# Side-chain swaps in a minibinder against a Thermogladius DUF721 domain-containing protein

Target sequence: MAYIPRGVHPRVFNNMIRDLRGRGLWAERHSYSMRVMYEGRFVASLHFYPGYNIVEVRLYAESPQLNEKLKSLINGVIAQYLPEYRVDVKVIR

Starting binder sequence: QEVRFSLAAIFDIFFDPDDPPSDRLRRQVIRHLERLAERGEGLGGLSPRQVRRLARLIRADYRRRRRNGEPPLSARRVYREIRQ

Structure prediction before any mutation:
Amino acid sequence: MAYIPRGVHPRVFNNMIRDLRGRGLWAERHSYSMRVMYEGRFVASLHFYPGYNIVEVRLYAESPQLNEKLKSLINGVIAQYLPEYRVDVKVIR
Amino acid sequence: QEVRFSLAAIFDIFFDPDDPPSDRLRRQVIRHLERLAERGEGLGGLSPRQVRRLARLIRADYRRRRRNGEPPLSARRVYREIRQ
Repeated sequence: MAYIPRGVHPRVFNNMIRDLRGRGLWAERHSYSMRVMYEGRFVASLHFYPGYNIVEVRLYAESPQLNEKLKSLINGVIAQYLPEYRVDVKVIR
Repeated sequence: QEVRFSLAAIFDIFFDPDDPPSDRLRRQVIRHLERLAERGEGLGGLSPRQVRRLARLIRADYRRRRRNGEPPLSARRVYREIRQ
């Protein structure tokens, strides 16, 4: 039974985190935000807005190549587990 | 374990009013800045002295908001203060 009618089931977040970690992207969740570390660096954050089915992805890596790889990988994970969500990607400089 | 942050990430974390950082994230950022300053290292064009000032401002801003409910410092204000 779901206690959050429009929210994301905790199992979905846990599966996304496990998938990201298997790809070397250490993800941690706090409420509806995720932080992503790669090689000891904070490289991305995901901000989920249940009810609007939007996730904002912020990319902080210094390498444009890494940011493009992160964008592609994170988009793929979101599409797999939350296909109804629109992904808004923003590179933070 | 130590987490490294870019200057851009730090500004986004602390000066985005819609998504304030958790206590844990705040401590991680402060620790990173303090370690850089201790090693004599800068960050994103800031000197080690300016990095130390940024850490102090983030710590002080948190205490002020807890006590008084004051709004967060703007990025422009922070930049001005760390240049002194």

The target was a DUF721 domain-containing protein from Thermogladius, and the 84-residue binder lay across its strands and adjoining loops. All structures and binding effects described here were computed, and confirming them would take experiments.

In the binder's opening loop, Val3 rested on target Met37 and Phe42, Phe5 also met Phe42, and the Arg4 backbone paired with target Gly40 and Phe42. From the first helix, Ala8 touched target Ile92 and Arg93, Ala9 and Ile13 lay against target Phe42, and Asp12 engaged target Arg58 and Tyr60. The next loop and second helix reached target His47, His30, Glu28 and Arg35.

Every swap was made in the binder. Each candidate was built on the running best, initially the starting design, and compared with it.

## Ala8→Val and Asp12→Arg

The Ala8→Val, Asp12→Arg candidate was predicted to lower affinity sharply and was dropped. No reliable bound structure emerged. Asp12 had formed a salt bridge with target Arg58 and a hydrogen bond with Tyr60, so arginine probably turned attraction into repulsion, although the bulkier Val8 may also have contributed.

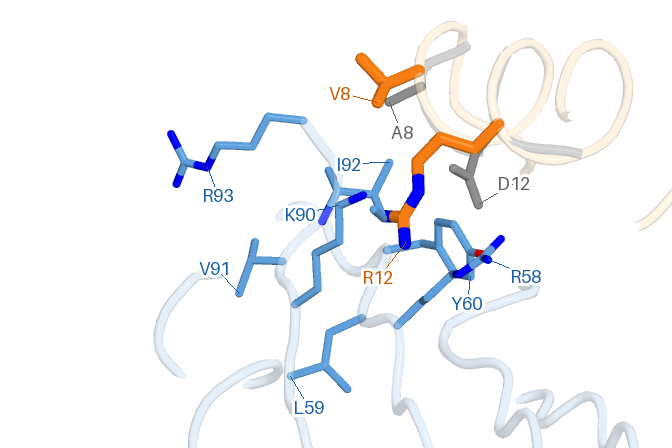
Asp12→Arg and Ala8→Val laid onto the earlier pose, with old side chains gray, new ones orange, and target residues including Arg58, Tyr60, Ile92 and Arg93 blue. Only one of the repeated predictions is pictured each time, with dashes for its possible hydrogen bonds; the text follows the consensus of the predictions, so the two can differ.

## Ala9→Val and Asp16→Glu

With Ala9→Val and Asp16→Glu, the binder's predicted hold loosened greatly, and its placement became uncertain. The Ala9 methyl had fitted against target Phe42 and Tyr60, where a branched valine may lack room. Glu16 retained the charge that had paired with target Arg58, but on a longer side chain. Neither swap was kept.

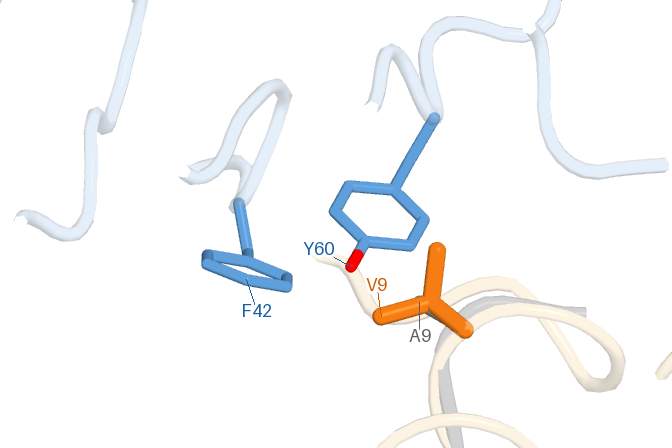
Ala9→Val laid onto the earlier pose beside target Phe42 and Tyr60.

## Arg4→Phe and Leu25→Arg

Next to the running best, the Arg4→Phe, Leu25→Arg candidate was predicted to bind far worse and was discarded. It gave no dependable complex. Leu25 had leaned on target Arg35, which could repel an incoming arginine, and phenylalanine could not reproduce Arg4's hydrogen bond to the target Glu39 backbone.

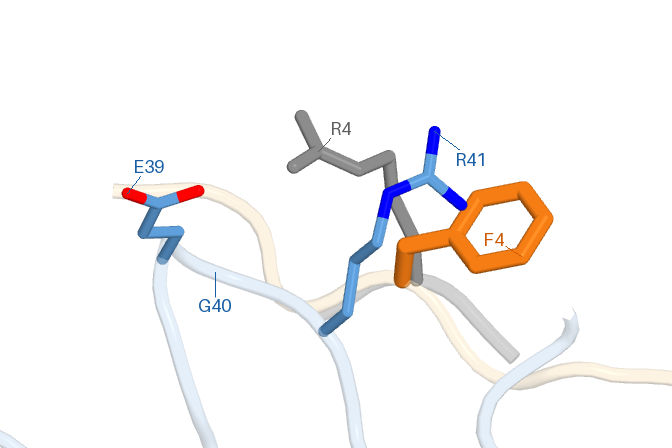
Arg4→Phe beside target Glu39, Gly40 and Arg41.

## Val3→Thr, Arg4→Trp, Ala8→Tyr and Asp19→Ser

Together, Val3→Thr, Arg4→Trp, Ala8→Tyr and Asp19→Ser were computed to be highly unfavorable for binding and were not retained. Without a trustworthy pose, the cause remained open. Threonine brought a hydroxyl to the nonpolar patch at target Met37 and Phe42, tyrosine added bulk near target Ile92, and serine replaced a hydrogen-bond partner of target His47.

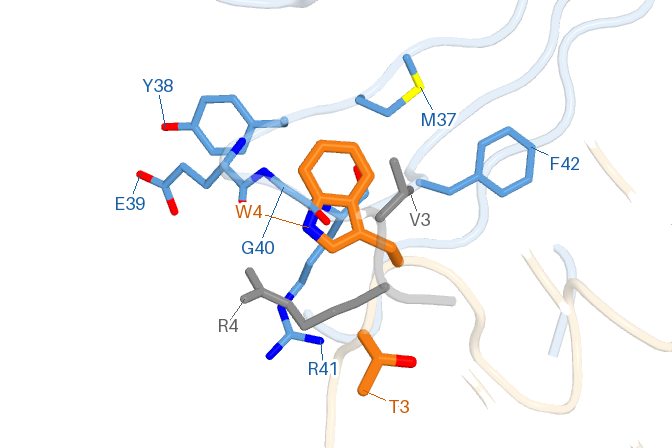
Arg4→Trp and Val3→Thr laid onto the earlier pose near target Met37, Gly40, Arg41 and Phe42.

## Asp12→Glu and Ile13→Leu

In the modelled complex, the Asp12→Glu, Ile13→Leu candidate bound less favorably than the running best, which stayed in place. Glu12 preserved the salt bridge to target Arg58 but lost the hydrogen bond to Tyr60, while Leu13 still met target Phe42. Charge alone may therefore be insufficient at position 12, though the leucine's effect was not isolated.

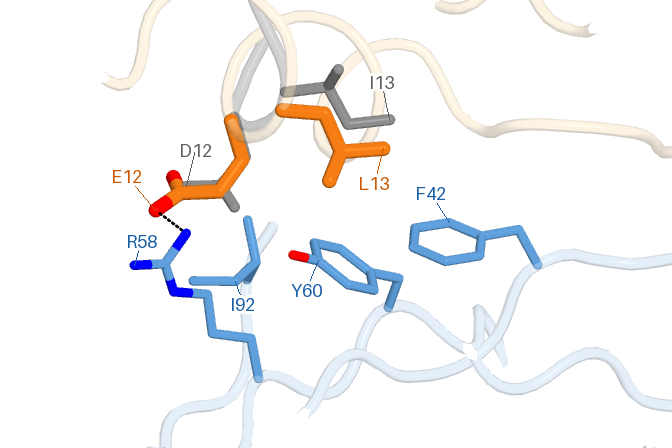
Asp12→Glu and Ile13→Leu with target Phe42, Arg58, Tyr60 and Ile92.

## Arg4→Trp and Ala75→Arg

The Arg4→Trp, Ala75→Arg candidate was predicted to enhance affinity and became the running best. Trp4 gave up the hydrogen bond to target Glu39 but kept the backbone pairing with Gly40 and Phe42. It lay against target Arg41 without placing another positive charge there, a plausible benefit. Arg75, in the fourth helix, only grazed target Arg93, and its share of the gain was unknown.

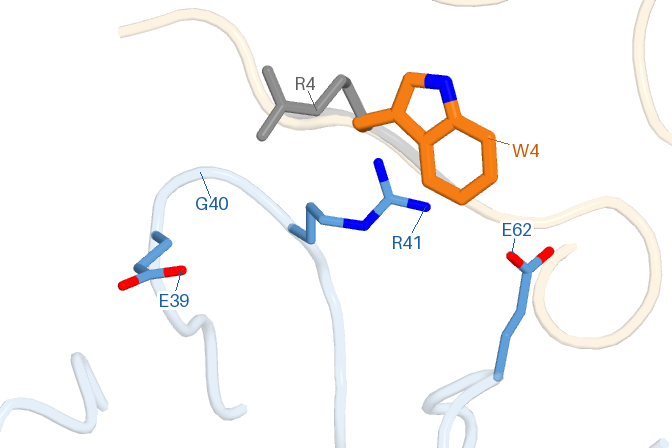
Arg4→Trp with target Glu39, Gly40, Arg41 and Glu62.

## Ser6→Thr and Ala8→Pro

With Ser6→Thr and Ala8→Pro, the computed hold on the target weakened markedly, and the pair was set aside. Ser6 had brushed target Tyr60, whereas Thr6 rested on target Glu62. Pro8 kept alanine's contacts with target Ile92 and Arg93. These modest changes did not explain so large a loss.

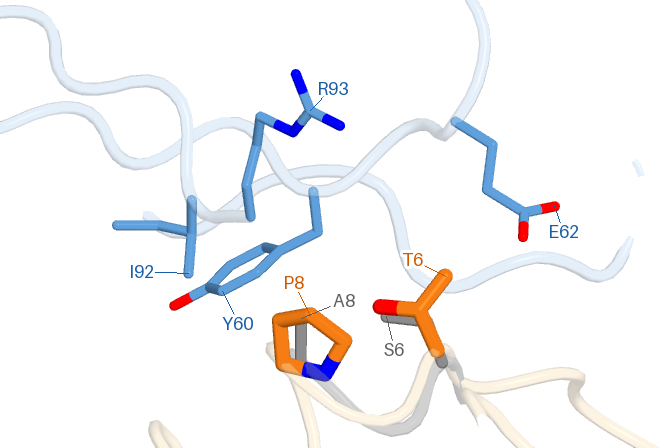
Ala8→Pro and Ser6→Thr near target Tyr60, Glu62, Ile92 and Arg93.

## Asp16→Ser, Leu25→Phe, His32→Tyr and Val51→Leu

Compared with the running best, the candidate carrying Asp16→Ser, Leu25→Phe, His32→Tyr and Val51→Leu was predicted to bind better, and all four swaps were carried forward. Leu25 had reached only target Arg35, but the phenyl ring also covered Met37 and Phe42, plausibly burying more nonpolar surface. Ser16 lost the salt bridge to target Arg58, which binder Asp18 took over. Tyr32 and Leu51 made no lasting contact with the target. The gain came even though binder Ala8 left target Ile92 and binder Asp19 lost hydrogen bonds to target Ser33 and His47.

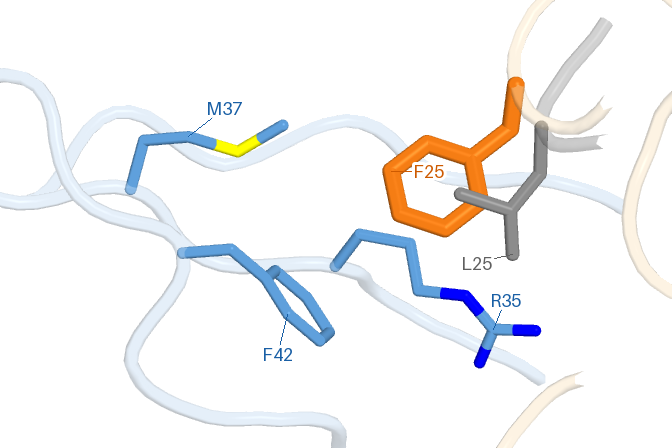
Leu25→Phe with target Arg35, Met37 and Phe42.

## Asp12→Leu and Phe25→Ala

The combination of Asp12→Leu and Phe25→Ala was predicted to be strongly unfavorable and was rejected. No credible binding arrangement was found. Leucine removed the carboxylate that had engaged target Arg58 and Tyr60, and alanine removed the ring spanning target Arg35, Met37 and Phe42. Either loss could have mattered.

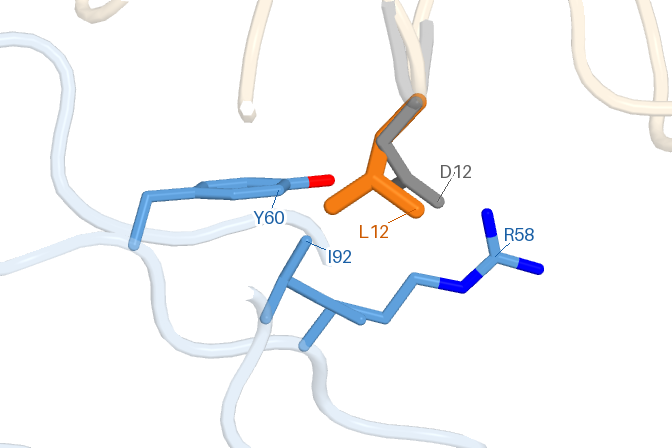
Asp12→Leu laid onto the earlier pose beside target Arg58, Tyr60 and Ile92.

## Ala9→Gln and Arg24→Lys

When modelled with the target, the Ala9→Gln, Arg24→Lys candidate bound far less favorably than the running best and was dropped. Its position could not be established. Lysine conserved the charge that had paired with target Glu28, so crowding of glutamine against target Phe42 and Tyr60 seemed the likelier cause.

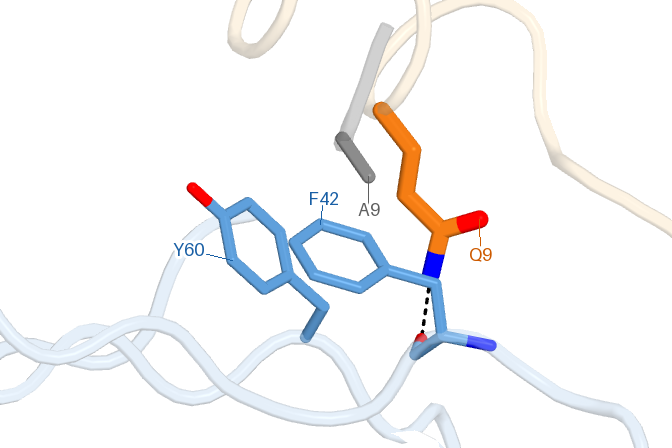
Ala9→Gln beside target Phe42 and Tyr60.

## Val3→Gln and Asp18→Gln

The Val3→Gln, Asp18→Gln candidate was predicted to reduce affinity greatly and was not kept. Gln3 still touched target Met37 but lost valine's contacts with Arg41 and Phe42. Gln18 hydrogen-bonded to target His47 and lay against Arg58 without a salt bridge. The new hydrogen bond apparently did not offset the lost packing and charge pairing.

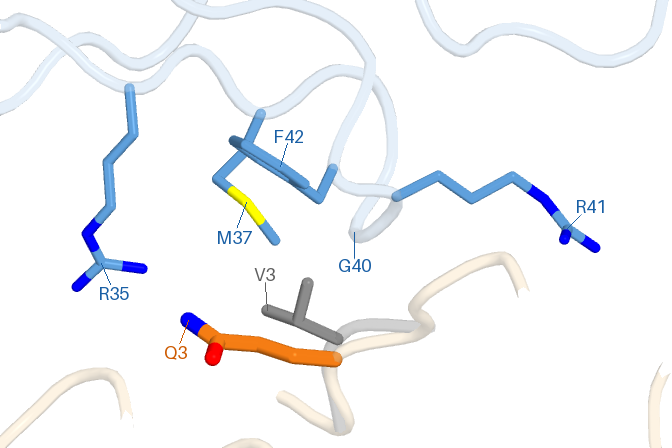
Val3→Gln near target Met37, Arg41 and Phe42.

## Val3→Tyr and Arg24→Lys

With Val3→Tyr and Arg24→Lys, the predicted hold was essentially unchanged, and the running best stood. Tyr3 stayed on target Met37 and exchanged Arg41 and Phe42 for Gly40, while binder Phe5 gained contact with Met37. Lys24 maintained the salt bridge to target Glu28. This tolerance of lysine pointed further toward Gln9 as the problem in the earlier Ala9→Gln, Arg24→Lys pair.

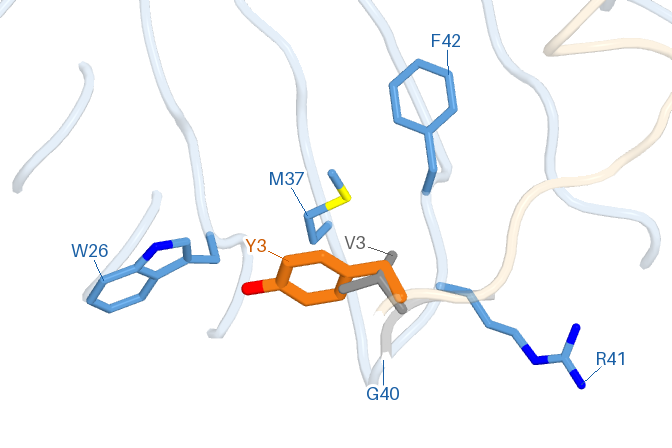
Val3→Tyr near target Trp26, Met37, Gly40 and Phe42.

## Trp4→Arg and Asp18→Ser

Next to the running best, the Trp4→Arg, Asp18→Ser candidate was expected to bind about equally well and was not adopted. Arg4 kept the backbone pairing while restoring a like charge beside target Arg41, and Ser18 scarcely reached target Arg58. Unless the swaps offset each other, neither the tryptophan nor the Asp18 salt bridge was essential here, which cautioned against crediting Trp4 alone for the earlier gain.

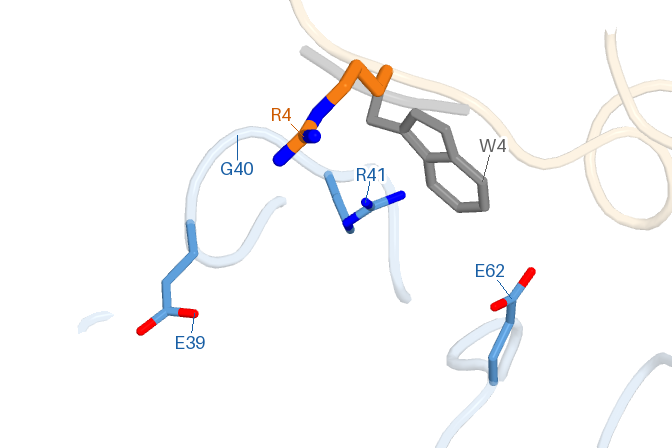
Trp4→Arg with target Glu39, Gly40, Arg41 and Glu62.

## Val3→Leu, Trp4→Asn, Ala9→Glu and Phe25→Gln

As a set, Val3→Leu, Trp4→Asn, Ala9→Glu and Phe25→Gln were computed to be very unfavorable and were discarded. The bound geometry was unresolved. Val3, Ala9 and Phe25 had all surrounded target Phe42, so introducing a charge and a polar amide probably disrupted that nonpolar cluster.

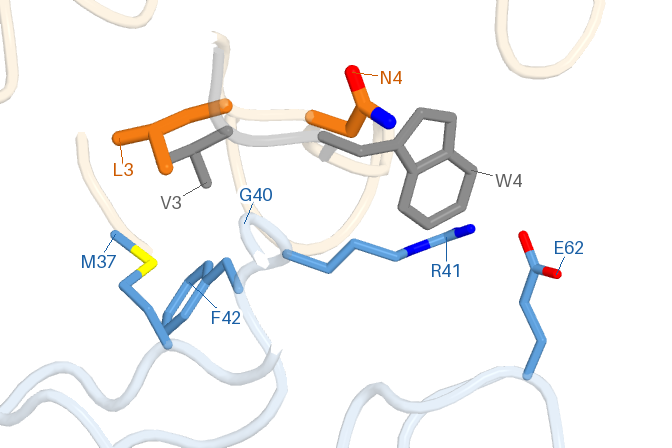
Val3→Leu and Trp4→Asn near target Met37, Arg41, Phe42 and Glu62.

## Ala8→Pro and Ile13→Glu

In the modelled complex, the Ala8→Pro, Ile13→Glu candidate bound more favorably than the running best and replaced it. Ile13 had touched only target Phe42. Glu13 kept that contact, lay against target Tyr60, formed salt bridges with Arg35 and Arg58, and hydrogen-bonded to Ser45 and Tyr60. Glutamate appeared to suit this boundary, with its methylenes beside aromatic rings and its carboxylate among arginines and hydroxyls.

Binder Asp12 traded its hydrogen bond to target Tyr60 for a backbone hydrogen bond with Arg58. Binder Phe5 reached target Met37, and binder Asp18 hydrogen-bonded to target Tyr49. Pro8 simply retained alanine's contact with target Arg93. Proline was thus acceptable here, suggesting that its earlier result depended on Thr6 or on the surrounding sequence.

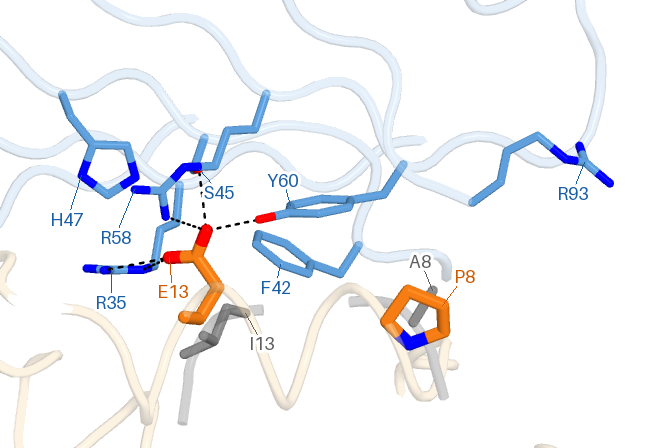
Ile13→Glu and Ala8→Pro with target Arg35, Phe42, Ser45, Arg58, Tyr60 and Arg93.

## Phe5→Tyr and Arg24→Met

The Phe5→Tyr, Arg24→Met candidate was predicted to lower affinity steeply and was rejected. Uncharged Met24 lost the salt bridge to target Glu28, and Tyr5 kept target Phe42 but left Met37. Binder Glu13 also lost its links to target Ser45 and Arg58. Renewed contacts of binder Pro8 and Asp12 with target Ile92 and Tyr60, respectively, evidently did not compensate.

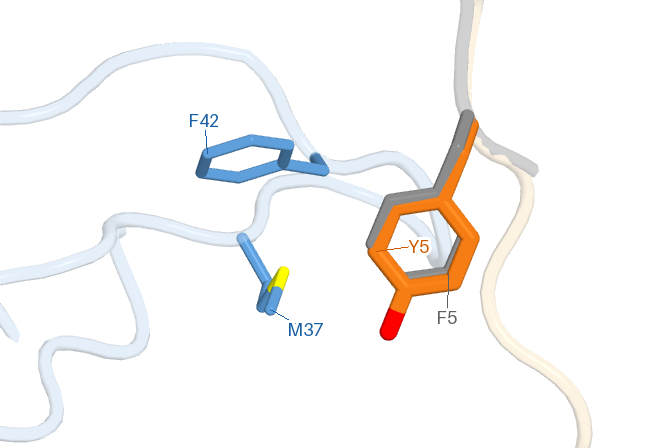
Phe5→Tyr beside target Met37 and Phe42.

## Ala9→Glu, Ser16→Leu, Asp19→Ser and Glu81→Ala

With Ala9→Glu, Ser16→Leu, Asp19→Ser and Glu81→Ala, the predicted hold loosened severely, leaving no reliable pose, and none was kept. Binder Ser16 and Asp19 had made only glancing contacts, and Glu81 no steady ones. Forcing a larger, charged residue at position 9 against target Phe42 and Tyr60 was therefore the most plausible cause.

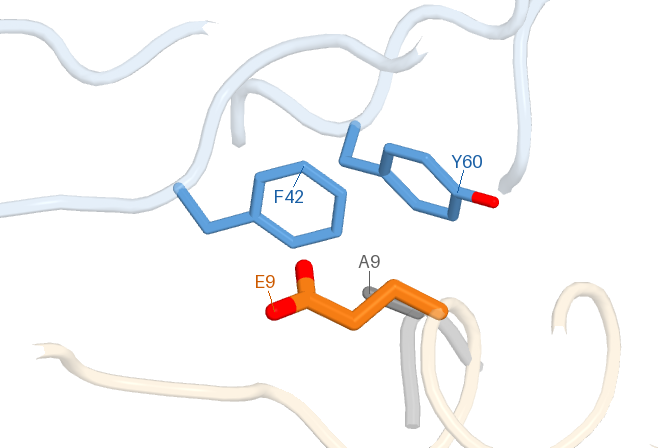
Ala9→Glu beside target Phe42 and Tyr60.

## Ala9→Met and Gln28→Asn

Relative to the running best, the Ala9→Met, Gln28→Asn candidate was predicted to bind much worse and was dropped. Met9 still lay on target Phe42 and Tyr60, but binder Phe5 and Phe25 both parted from target Met37, and Asn28 lost glutamine's faint contact there. Even nonpolar bulk at position 9 may have wedged the neighboring surfaces apart.

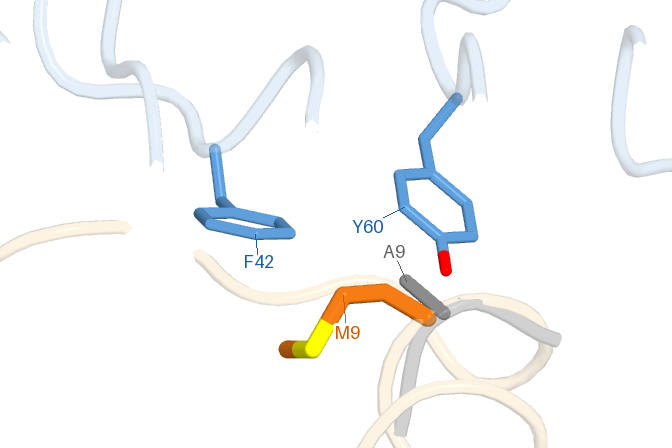
Ala9→Met beside target Phe42 and Tyr60.

## Val3→Ile, Trp4→Arg, Glu13→Ala and Ser16→His

Taken together, Val3→Ile, Trp4→Arg, Glu13→Ala and Ser16→His were computed to be unfavorable for binding and were not adopted. Ala13 lost the glutamate's polar network and only skimmed target Arg35, while Ile3 kept target Met37 alone. New hydrogen bonds included those from Arg4 to the target Glu39 and Gly40 backbone and from His16 to target Arg58. A decline despite these gains was consistent with an important role for Glu13, without isolating it.

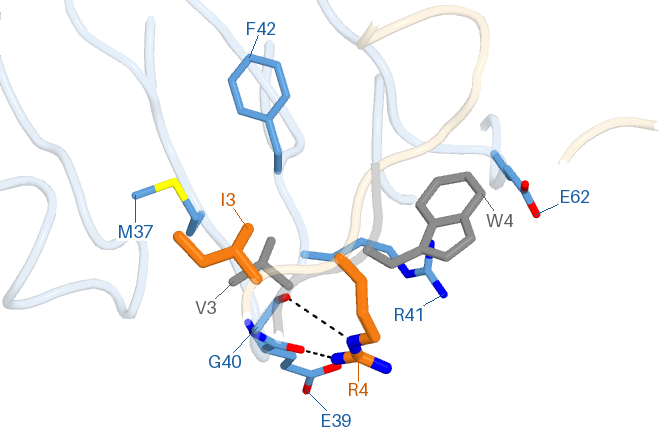
Trp4→Arg and Val3→Ile near target Met37, Glu39, Gly40, Arg41 and Phe42.

## The resulting design and what the predictions favor

The best design overall came from the Ala8→Pro, Ile13→Glu candidate and was predicted to bind far better than the start, with a confidently modelled interface. It also carried Arg4→Trp, Asp16→Ser, Leu25→Phe, His32→Tyr, Val51→Leu and Ala75→Arg.

Final binder sequence: QEVWFSLPAIFDEFFSPDDPPSDRFRRQVIRYLERLAERGEGLGGLSPRQLRRLARLIRADYRRRRRNGEPPLSRRRVYREIRQ

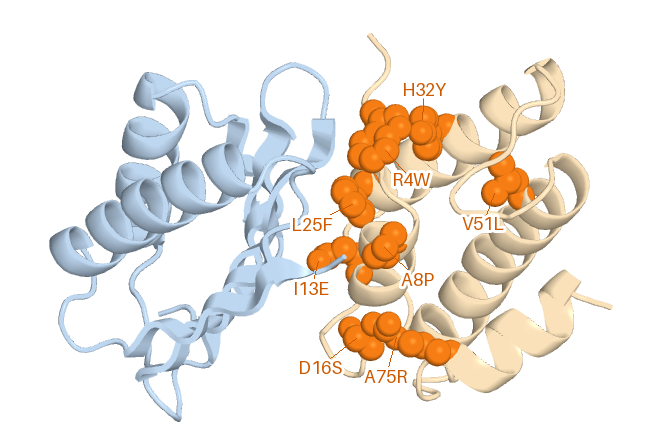
The final complex, with the target pale blue, the binder pale orange, and side chains that differ from the start as orange spheres.

The predictions favored nonpolar cover over target Met37 and Phe42, supplied by binder Val3, Phe5 and Phe25, with tyrosine tolerated at position 3. Position 4 paired with the target through its backbone and accepted either tryptophan or arginine. Position 9 appeared to need a side chain as small as alanine, since every candidate that enlarged it fared far worse, although always alongside other swaps.

Around that core, the predictions favored complementary charges: binder Asp12 near target Arg58 and Tyr60, binder Glu13 between target Arg35 and Arg58, and arginine or lysine at position 24 opposite target Glu28. The loop aspartates at binder positions 16 and 18 seemed more dispensable. The changes to avoid, by these predictions, were added bulk at position 9, replacement of Asp12, loss of charge at 13 or 24, threonine or glutamine at 3, and small or polar side chains at 25.